# Antibody contacts on a Sphingomonas PqqD family protein

A helical phenylalanine, surrounded by leucine, valine and isoleucine side chains, marked the site on the target, a PqqD family protein from Sphingomonas. Acidic residues and arginines bordered this nonpolar patch. The binder was an antibody Fv, numbered here sequentially along each chain. All structures and effects below were predicted computationally and, though plausible, were not verified by measurement.

Target sequence: MNDEMIHRDGDWLTARVGDDLVMMSAAEGNYLRLSEVGARVWELLERPQSRDDLHATLIAEYDVPPEECRRAIDDFLATLVSRRAVRID

Starting design: VH: QVQLVQSGAEVKKPGSSVKVSCKASGGTFKYFSIHWVRQAPGQGLEWMGGIAALFQLVDYNQRFKGRVTITADESTSTAYMELSSLRSEDTAVYYCARGDFDRPPLFPFAYWGQGTLVTVSS VL: DIVMTQTPLSLSVTPGQPASISCRSSQSLLSSSGNTLLHWYLQKPGQSPQLLIYFASNRYSGVPDRFSGSGSGTDFTLKISRVEAEDVGVYYCMQGLYAPFTFGQGTKLEIK

Computed backbone of the complex, before any changes:
């Protein structure tokens, strides 16, 4: 459904370490390390995004085939959801 | 056609490390996560972690904290799992797996490697 | 961690008869997007696991229609309407909602 909105979720502290973004959560008792592309996704989610808008933005910014890019982004989002860093509603 | 081919069986001594490979073919490696699941003899399945190669996002089951390292080499379409400080309890078959569908959230593991037996004995 | 509990742990069935396997989770597997992240696998003797049912009730490609999944929330069932010899193996449920992803203990199906 194109109306799904993707939000940052939980209280995550972030810091840049080189080109990577390190995210830490007391609630999850762990951290995530994101590469440049992953860090860009997190940056875009400073404000809620529709799935379609997020896909379109990243497809325009990176030279990858659109359908593979959509699948990769969705797989990445699912990992963030499983760690309660993102919610989709 | 997606295929996951793993490296061969290994016999290791306690305290050493093992590195298992999982070569993906029949699709674009970098766009999908590769996960690792192990199974001790006569026991159930245990998720160890996974890697999303395009994003270099690595996620670990915390019960393996500090002992598991998961990496990927996009140029050879190969994922690796290294388990250090081996104990006899780490004797298991280690599988790699990946999903098949364009379905969020994390979708089920549809493709599995053949498994790699790692035996830890003194 | 979400605990997955299967019953029974072992099942012996006469060919042609139905079989039913229960899986319970320690918390709801319903995601905020409305999907139920419960999956069923079969591991035949000497083989890797194979996906049977995803999202509680959807048969994966190539899975015979004698397999069906049902349930919601925390309570799930895999049914085999008429057991065949090729169905022998260990059945696992798995939750994919929150990491670490977890499996039930397995249910071994044997033919009488």
């Amino acid at each position: 459904m194109n109306d799904e909105m993707i939000h940052r979720d939980g209280d995550w502290l972030t810091a840049r370490v080189g080109d990577d973004l390190v995210m830490m959560s007391a609630a999850e008792g762990n951290y995530l390390r994101l590469s440049e592309v992953g860090a860009r996704v997190w940056e875009l989610l400073e404000r809620p995004q529709s799935r379609d808008d997020l896909h379109a933005t990243l497809i325009a910014e990176y030279d990858v085939p659109p359908e593979e890019c959509r699948r990769a982004i969705d797989d990445f989002l699912a990992t963030l959801v499983s760690r309660r860093a993102v919610r989709i509603d | 056609q997606v295929q996951l081919v793993q490296s061969g069986a290994e016999v290791k001594k306690p305290g050493s490390s093992v590195k298992v490979s999982c070569k993906a073919s029949g699709g674009t490696f970098k766009y999908f996560s590769i996960h690792w699941v192990r199974q001790a003899p006569g026991q159930g399945l245990e998720w160890m972690g996974g890697i999303a190669a395009l994003f270099q996002l690595v996620d670990y089951n915390q019960r393996f904290k500090g002992r598991v390292t998961i990496t990927a080499d996009e140029s050879t379409s190969t994922a690796y799992m290294e388990l250090s400080s081996l104990r006899s309890e780490d004797t298991a078959v280690y599988y790699c797996a990946r999903g098949d569908f364009d379905r969020p959230p994390l979708f089920p593991f549809a493709y599995w490697g053949q498994g790699t037996l790692v035996t830890v004995s003194s | 961690d979400i605990v997955m509990t299967q019953t029974p742990l072992s099942l012996s069935v006469t060919p042609g008869q139905p079989a039913s396997i229960s899986c319970r989770s320690s918390q709801s597997l319903l995601s905020s997007s409305g999907n139920t992240l419960l999956h069923w696998y079969l591991q035949k003797p000497g083989q890797s696991p194979q996906l049977l049912i995803y999202f509680a009730s959807n048969r994966y490609s190539g899975v015979p229609d004698r397999f069906s999944g049902s349930g919601s929330g925390t309570d799930f069932t895999l049914k085999i309407s008429r057991v065949e010899a090729e169905d022998v193996g260990v059945y696992y449920c798995m939750q994919g909602l929150y990491a670490p992803f977890t499996f039930g203990q397995g249910t071994k199906l044997e033919i009488k």

At the start, heavy CDR-H2 lay against target Phe76 and its neighbours, CDR-H1 met target Glu68 and Asp75, and light CDR-L3 covered target Ser82 to Arg84. Each variant was made from and compared with the reference, meaning the best design up to that point.

## CDR-H1 and CDR-H2 along the target helix

Heavy Ser33→Phe, in CDR-H1, was predicted to destabilize the complex severely. The serine had hydrogen-bonded to target Asp75 through both backbone and side chain, whereas the variant could not be placed reliably. A phenyl ring has no hydroxyl to offer a carboxylate and probably crowded it as well.

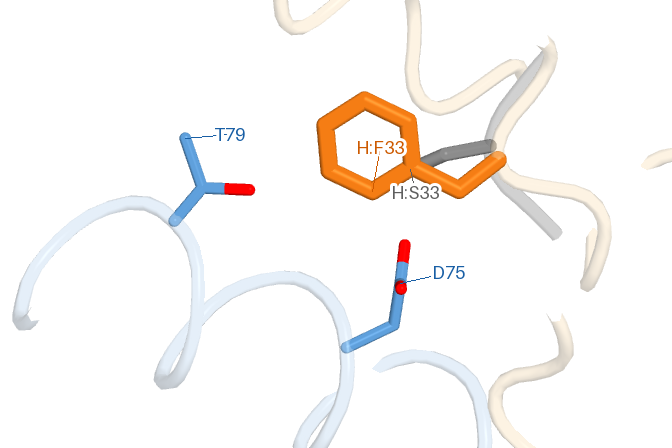
Heavy Ser33→Phe laid onto the reference pose, with the old side chain in gray, the new one in orange, and target Asp75 and Thr79 in blue. Each close-up shows one of several predicted models, with close polar atoms joined by dashes; the discussion ignores those that don't recur across predictions.

With heavy Phe55→Glu, in CDR-H2, the modelled interface deteriorated. The ring had rested among target Val37, Ala72, Ile73 and Phe76, while its backbone hydrogen-bonded to target Ser35. No dependable pose emerged for glutamate, whose charge would presumably be costly to bury in such nonpolar surroundings.

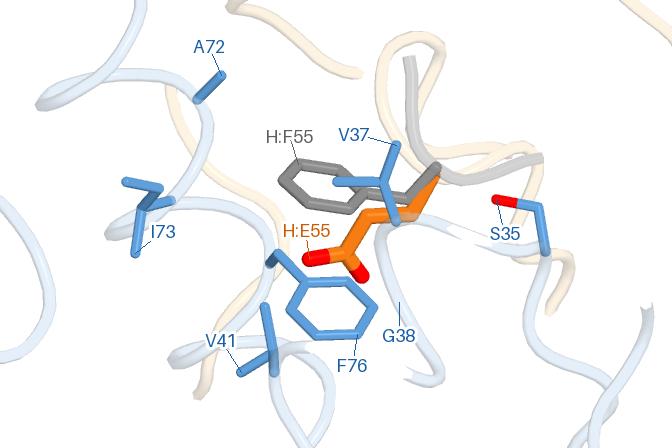
Heavy Phe55→Glu superimposed on the reference pose, among target Ser35, Val37, Ala72, Ile73 and Phe76.

Heavy Phe55→Val was expected to hurt badly, and its position on the target remained uncertain. Valine is nonpolar but short and branched near the backbone, so it probably could not span the space from target Val37 to Phe76 as the ring had. Hydrophobicity alone seemed insufficient.

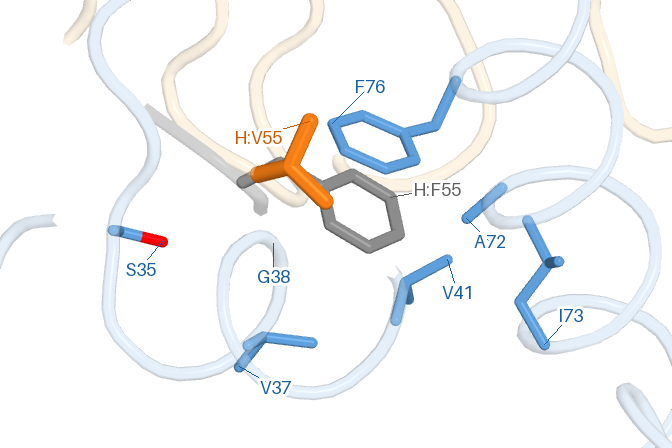
Heavy Phe55→Val laid onto the reference pose, with target Val37, Val41, Ile73 and Phe76.

The CDR-H1 mutation heavy Tyr31→Trp was predicted to destabilize the complex. Tyrosine had lain against target Val64, Glu68 and Ala72, and no trustworthy contacts could be assigned to its replacement. The broader indole may have fitted this partly polar surface less well.

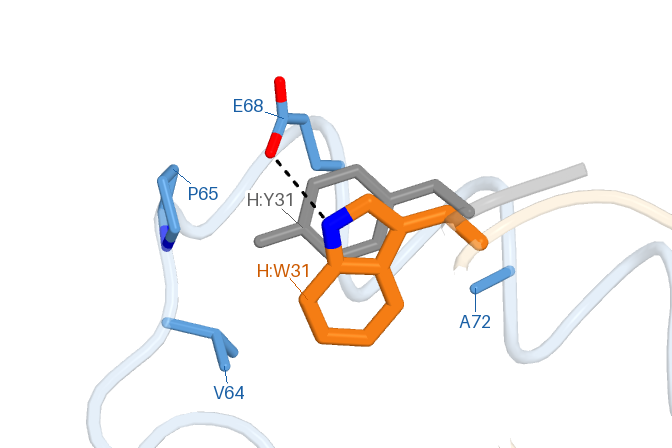
Heavy Tyr31→Trp beside target Val64, Pro65, Glu68 and Ala72.

## CDR-L3 and the heavy-chain rim

Light Tyr98→Asn, in CDR-L3, made the modelled interface deteriorate sharply. The tyrosine had covered target Ser82 and Arg84, and the variant had no well-defined placement. An aromatic ring can lie along an arginine side chain, providing a broad surface that a small amide probably could not replace.

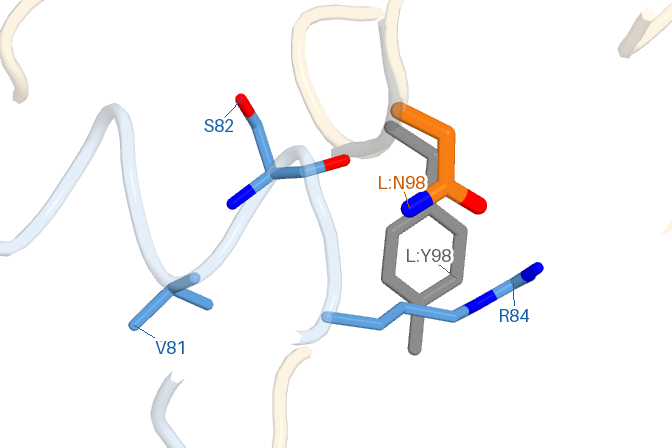
Light Tyr98→Asn overlaid on the reference pose, near target Val81, Ser82 and Arg84.

In CDR-H3, heavy Phe107→Tyr was expected to hurt. Phenylalanine had only grazed target Asp75, and the arrangement with tyrosine was unclear. An added hydroxyl can be costly to remove from water, but the sparse contacts did not establish a cause.

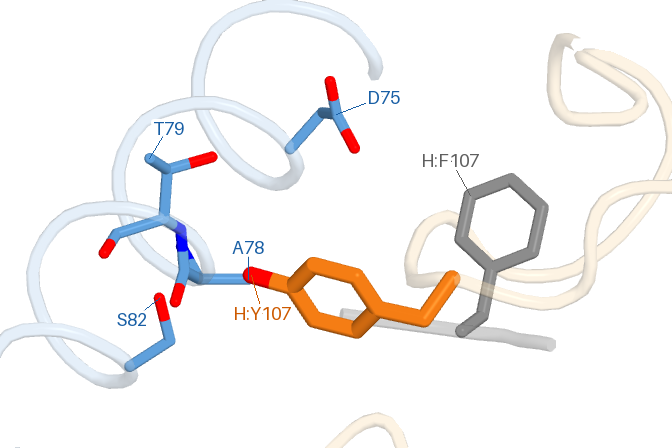
Heavy Phe107→Tyr with target Asp75, Ala78, Thr79 and Ser82.

A variant combining heavy Thr28→Ser with light Tyr98→Gln was predicted to destabilize the complex, and it could not be positioned with confidence. The CDR-H1 threonine had merely brushed target Glu68, while the tyrosine had leaned on target Ser82 and Arg84. A cost from losing the ring would agree with the asparagine variant, although neither of these mutations was tested alone.

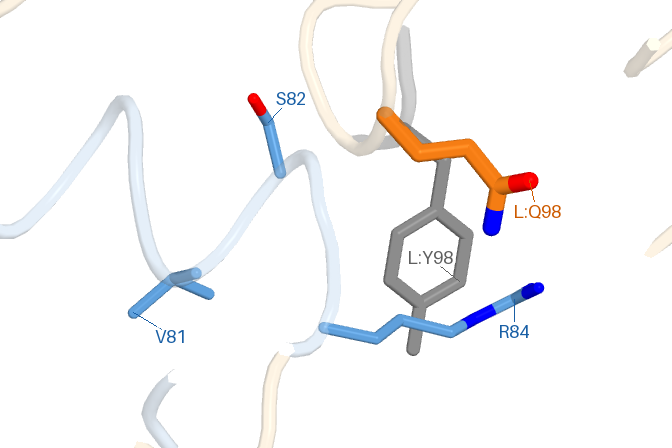
Light Tyr98→Gln laid onto the reference pose, next to target Val81, Ser82 and Arg84.

## The tips of CDR-H2 and CDR-H3

Heavy Leu54→Asp was expected to hurt greatly. This CDR-H2 leucine had made only glancing contact with target Ser35, Val37 and Ala72, and the aspartate's contacts could not be determined. Even a lightly engaged position may be unable to accept a charge when it borders a nonpolar patch.

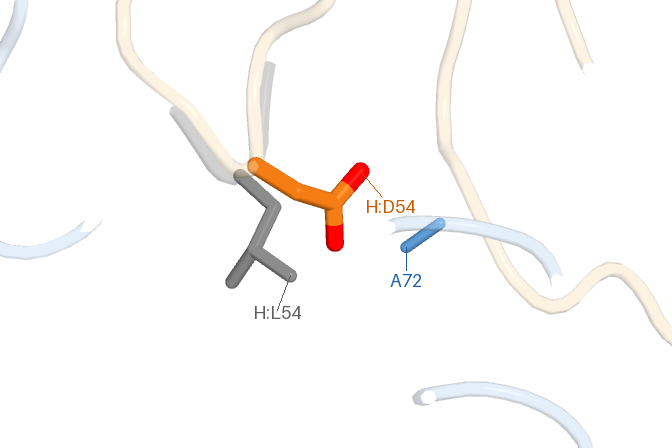
Heavy Leu54→Asp superimposed on the reference pose, near target Ala72.

Heavy Asp102→Glu, in CDR-H3, left the predicted stability about the same and was not kept. A faint contact with target Arg71 gave way to no persistent contact. Elsewhere, heavy Asp59 reached target Leu32 and heavy Pro105 reached target Asp74, without net benefit. Either acidic side chain appeared acceptable here.

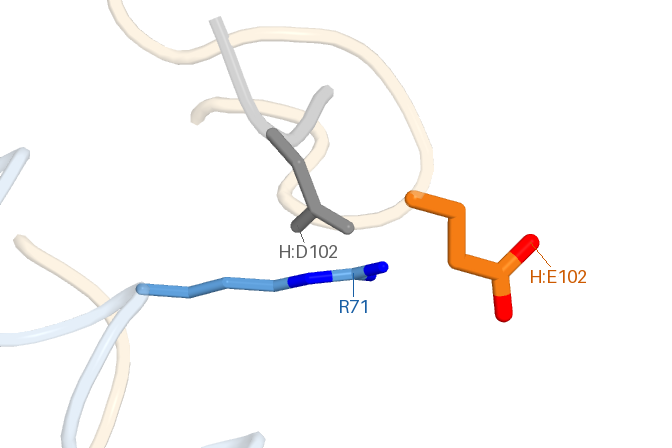
Heavy Asp102→Glu near target Arg71, with the reference binder laid onto the variant's pose.

With heavy Phe55→Trp, the modelled interface deteriorated markedly. No reliable arrangement replaced the phenyl ring's packing against target Val37, Ala72, Ile73 and Phe76. Taken with glutamate and valine, this suggested a pocket selective for shape as well as polarity, in which an indole was probably too large.

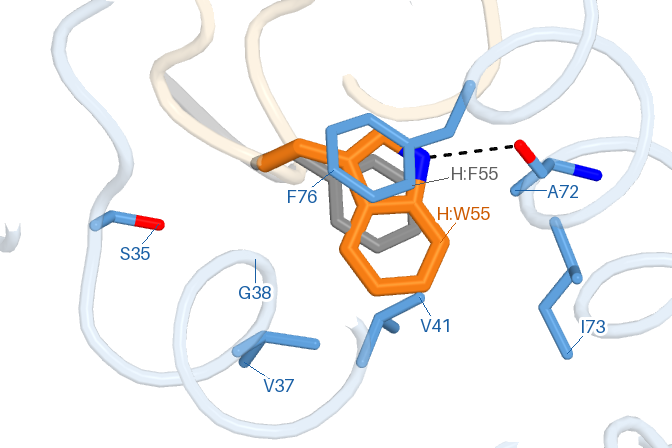
Heavy Phe55→Trp among target Val37, Gly38, Val41, Ala72, Ile73 and Phe76.

Heavy Asp102→Tyr was predicted to destabilize the complex. The aspartate had been just within reach of target Arg71, and the variant's pose was unresolved. Since glutamate had been tolerated, either the loss of negative charge near the arginine or the bulk of the ring may have been responsible.

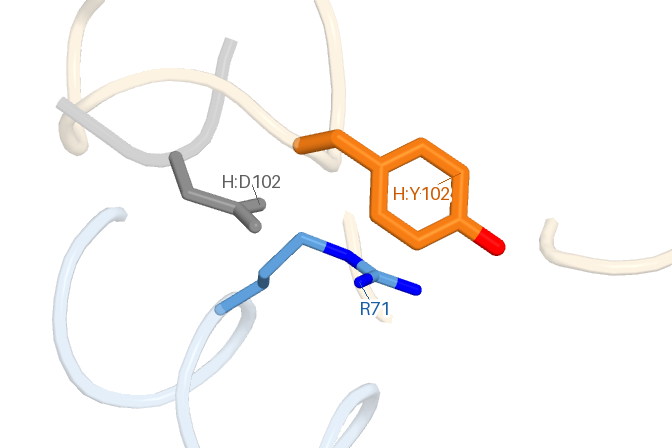
Heavy Asp102→Tyr overlaid on the reference pose, beside target Arg71.

Heavy Leu106→Gly, also in CDR-H3, was expected to help, and this variant became the reference. Leucine had skimmed target Asp75, and glycine made no lasting contact of its own. The gains appeared in CDR-H2: heavy Phe55 reached target Val41, heavy Val58 formed a backbone-to-backbone hydrogen bond with target Arg33, and heavy Asp59 met target Leu32. Removing a bulky, little-used side chain may have let the neighbouring loop settle closer.

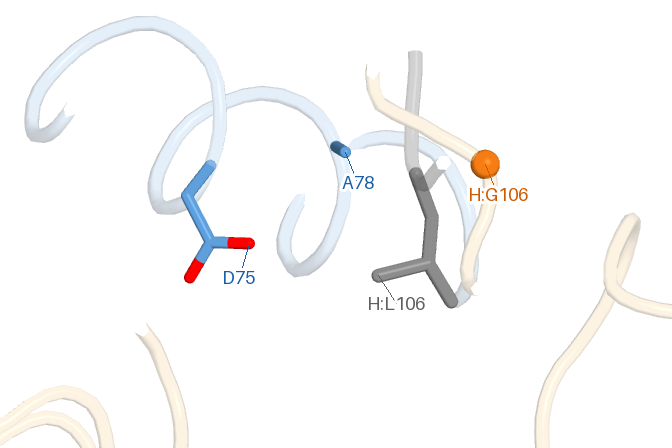
Heavy Leu106→Gly next to target Asp75 and Ala78.

In CDR-H2, heavy Gln56→Gly was predicted to stabilize the complex substantially, and it joined heavy Gly106 in the reference. Glutamine had pressed against target Ser35, whereas glycine lightly touched target Arg33, Leu34 and Ser35. Next door, heavy Phe55 gained a main-chain hydrogen bond with the backbone of target Gly38. Glycine permits backbone angles that other residues find strained, which may have helped the loop follow the target's surface.

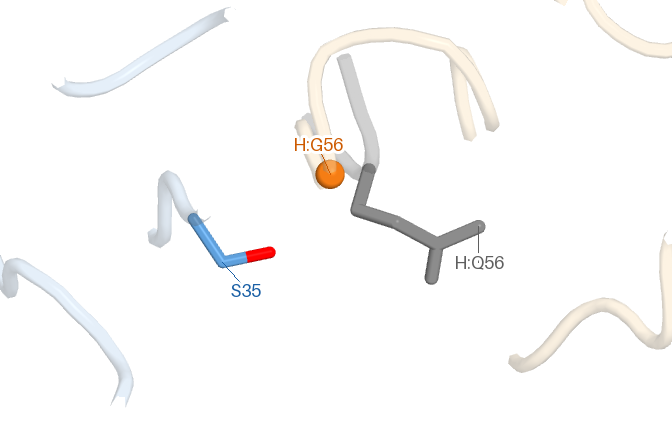
Heavy Gln56→Gly beside target Ser35.

## The target strand and the face of the helix

After heavy Leu57→Ser, the modelled interface deteriorated. This CDR-H2 leucine had bridged target Leu32 and Leu34 on the strand and target Phe76 and Thr79 on the helix. Serine retained only the Phe76 contact, and heavy Lys65 also parted from target Tyr31. The small polar side chain probably left the nonpolar groove underfilled.

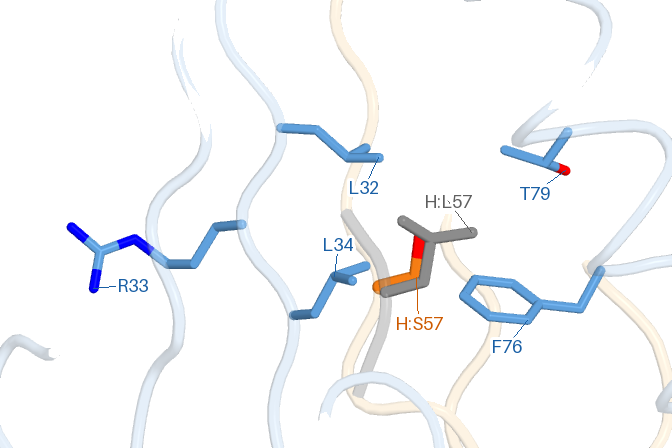
Heavy Leu57→Ser with target Leu32, Leu34, Phe76 and Thr79.

Heavy Phe101→Ser, in CDR-H3, was expected to make little difference, so the reference stood. The phenylalanine had contacted target Glu68 and Arg71, with a backbone hydrogen bond to the arginine. Serine kept only the packing against Arg71, and heavy Lys65 lost touch with target Tyr31. The ring apparently contributed little on this charged surface despite its contacts.

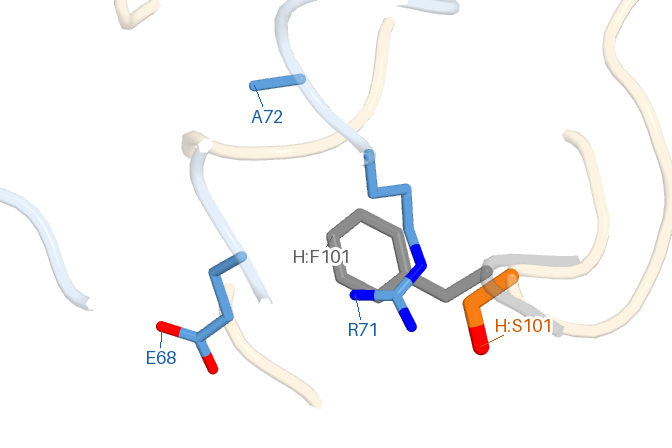
Heavy Phe101→Ser near target Glu68, Arg71 and Ala72.

Together, heavy Leu57→Asp and heavy Phe107→Tyr were predicted to destabilize the complex strongly. Aspartate stayed against target Leu34 and Phe76 but lost Leu32 and Thr79. Tyrosine preserved the packing that heavy Phe107 by then made with target Ala78 and Thr79, and added hydrogen bonds to the threonine's backbone and side chain. Heavy Phe55 gained a backbone hydrogen bond to target Ser35, while heavy Lys65 left target Tyr31. A charge in the nonpolar groove plausibly outweighed the new bonds, but the tyrosine had also been unfavourable alone in the starting design, so both mutations may have contributed.

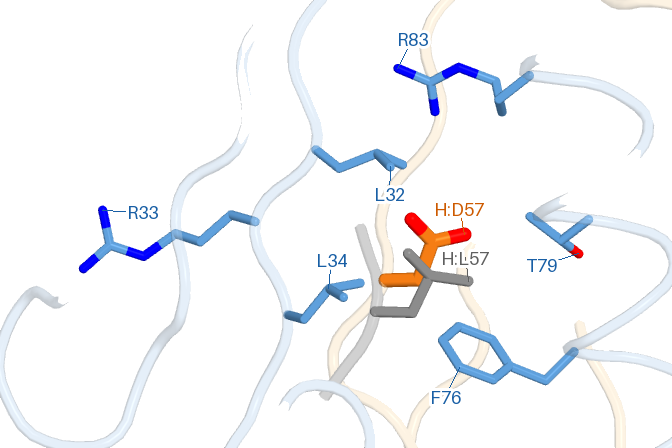
Heavy Leu57→Asp among target Leu32, Leu34, Phe76, Thr79 and Arg83.

## The edges near target Glu68 and Ser82

With heavy Phe29→Val and heavy Phe101→Ser combined, the modelled interface improved, and both were carried into the reference. Position 29, in CDR-H1, had no sustained target contact before or after, and the serine again touched only target Arg71. Heavy Ser33 gained packing against target Asp75, heavy Leu54 met target Val64, and heavy Phe55 added a backbone hydrogen bond to target Ser35. In exchange, heavy Tyr31 left target Ala72, and the backbone bonds from heavy Phe55 and Val58 to target Gly38 and Arg33, respectively, disappeared.

Because the serine alone had been neutral, the gain probably depended on the valine, by itself or in combination. A smaller residue there may have changed how the loops sat, though the mixed contact changes gave no clear explanation.

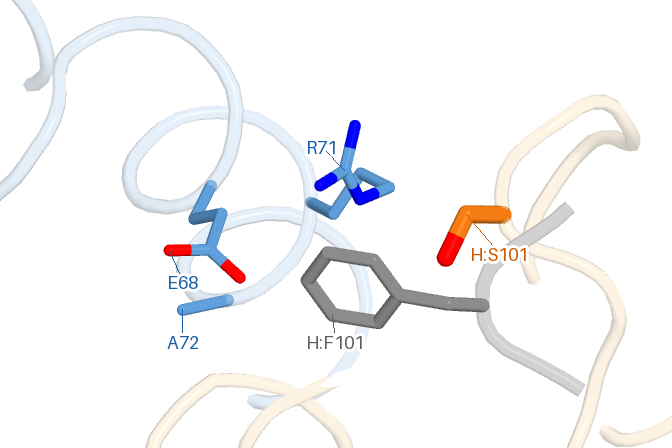
Heavy Phe101→Ser in the paired variant, with target Glu68, Arg71 and Ala72.

Pairing heavy Thr28→Arg with light Phe101→Thr left the modelled interface about as favourable as before, and neither mutation was retained. Arginine turned a marginal contact with target Glu68 into a salt bridge, while the CDR-L3 threonine gave up the ring's contact with target Ser82. Heavy Phe107 now reached that serine, and the backbone of heavy Gly106 bonded to target Asp75. However, heavy Ser33 lost its side-chain bond to Asp75, and heavy Arg98 came near the like charge of target Arg71. Gains and losses may have cancelled, but the mutations were not assessed separately.

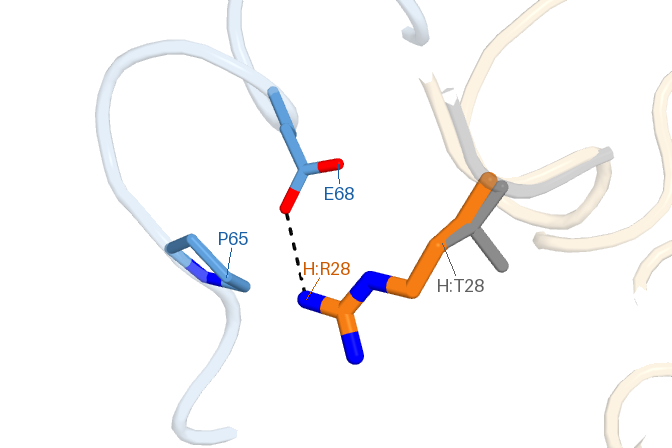
Heavy Thr28→Arg beside target Pro65 and Glu68.

## The whole interface

The best design carried Phe29→Val, Gln56→Gly, Phe101→Ser and Leu106→Gly, all in the heavy chain. Its complex was predicted to be far more stable than that of the starting design, and its interface was modelled with confidence.

Final design: VH: QVQLVQSGAEVKKPGSSVKVSCKASGGTVKYFSIHWVRQAPGQGLEWMGGIAALFGLVDYNQRFKGRVTITADESTSTAYMELSSLRSEDTAVYYCARGDSDRPPGFPFAYWGQGTLVTVSS VL: DIVMTQTPLSLSVTPGQPASISCRSSQSLLSSSGNTLLHWYLQKPGQSPQLLIYFASNRYSGVPDRFSGSGSGTDFTLKISRVEAEDVGVYYCMQGLYAPFTFGQGTKLEIK

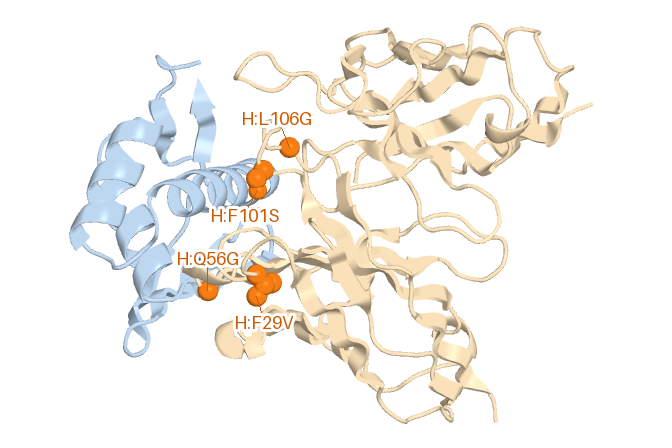
The whole final complex, with the target in pale blue, the binder in pale orange, and side chains that differ from the start as orange spheres.

The predictions favoured a nonpolar CDR-H2 core: phenylalanine at heavy 55 in the pocket around target Val37, Val41, Ile73 and Phe76, leucine at heavy 57 between strand and helix, and leucine at heavy 54 on the rim. Around it, they preferred a small hydrogen-bonding serine at heavy 33 facing target Asp75, tyrosines at heavy 31 and light 98, phenylalanine at heavy 107 and an acidic residue at heavy 102. The final model also retained a salt bridge from heavy Asp59 to target Arg83 and a backbone bond from light Ala99 to target Ser82, though neither position was varied.

Beside those anchors, the predictions favoured less bulk, with glycine at heavy 56 and 106, and valine at heavy 29 together with serine at heavy 101. They argued against acidic or small polar residues in the nonpolar core, a smaller or larger substitute for heavy Phe55, a bulky ring at heavy 33, and an amide in place of light Tyr98.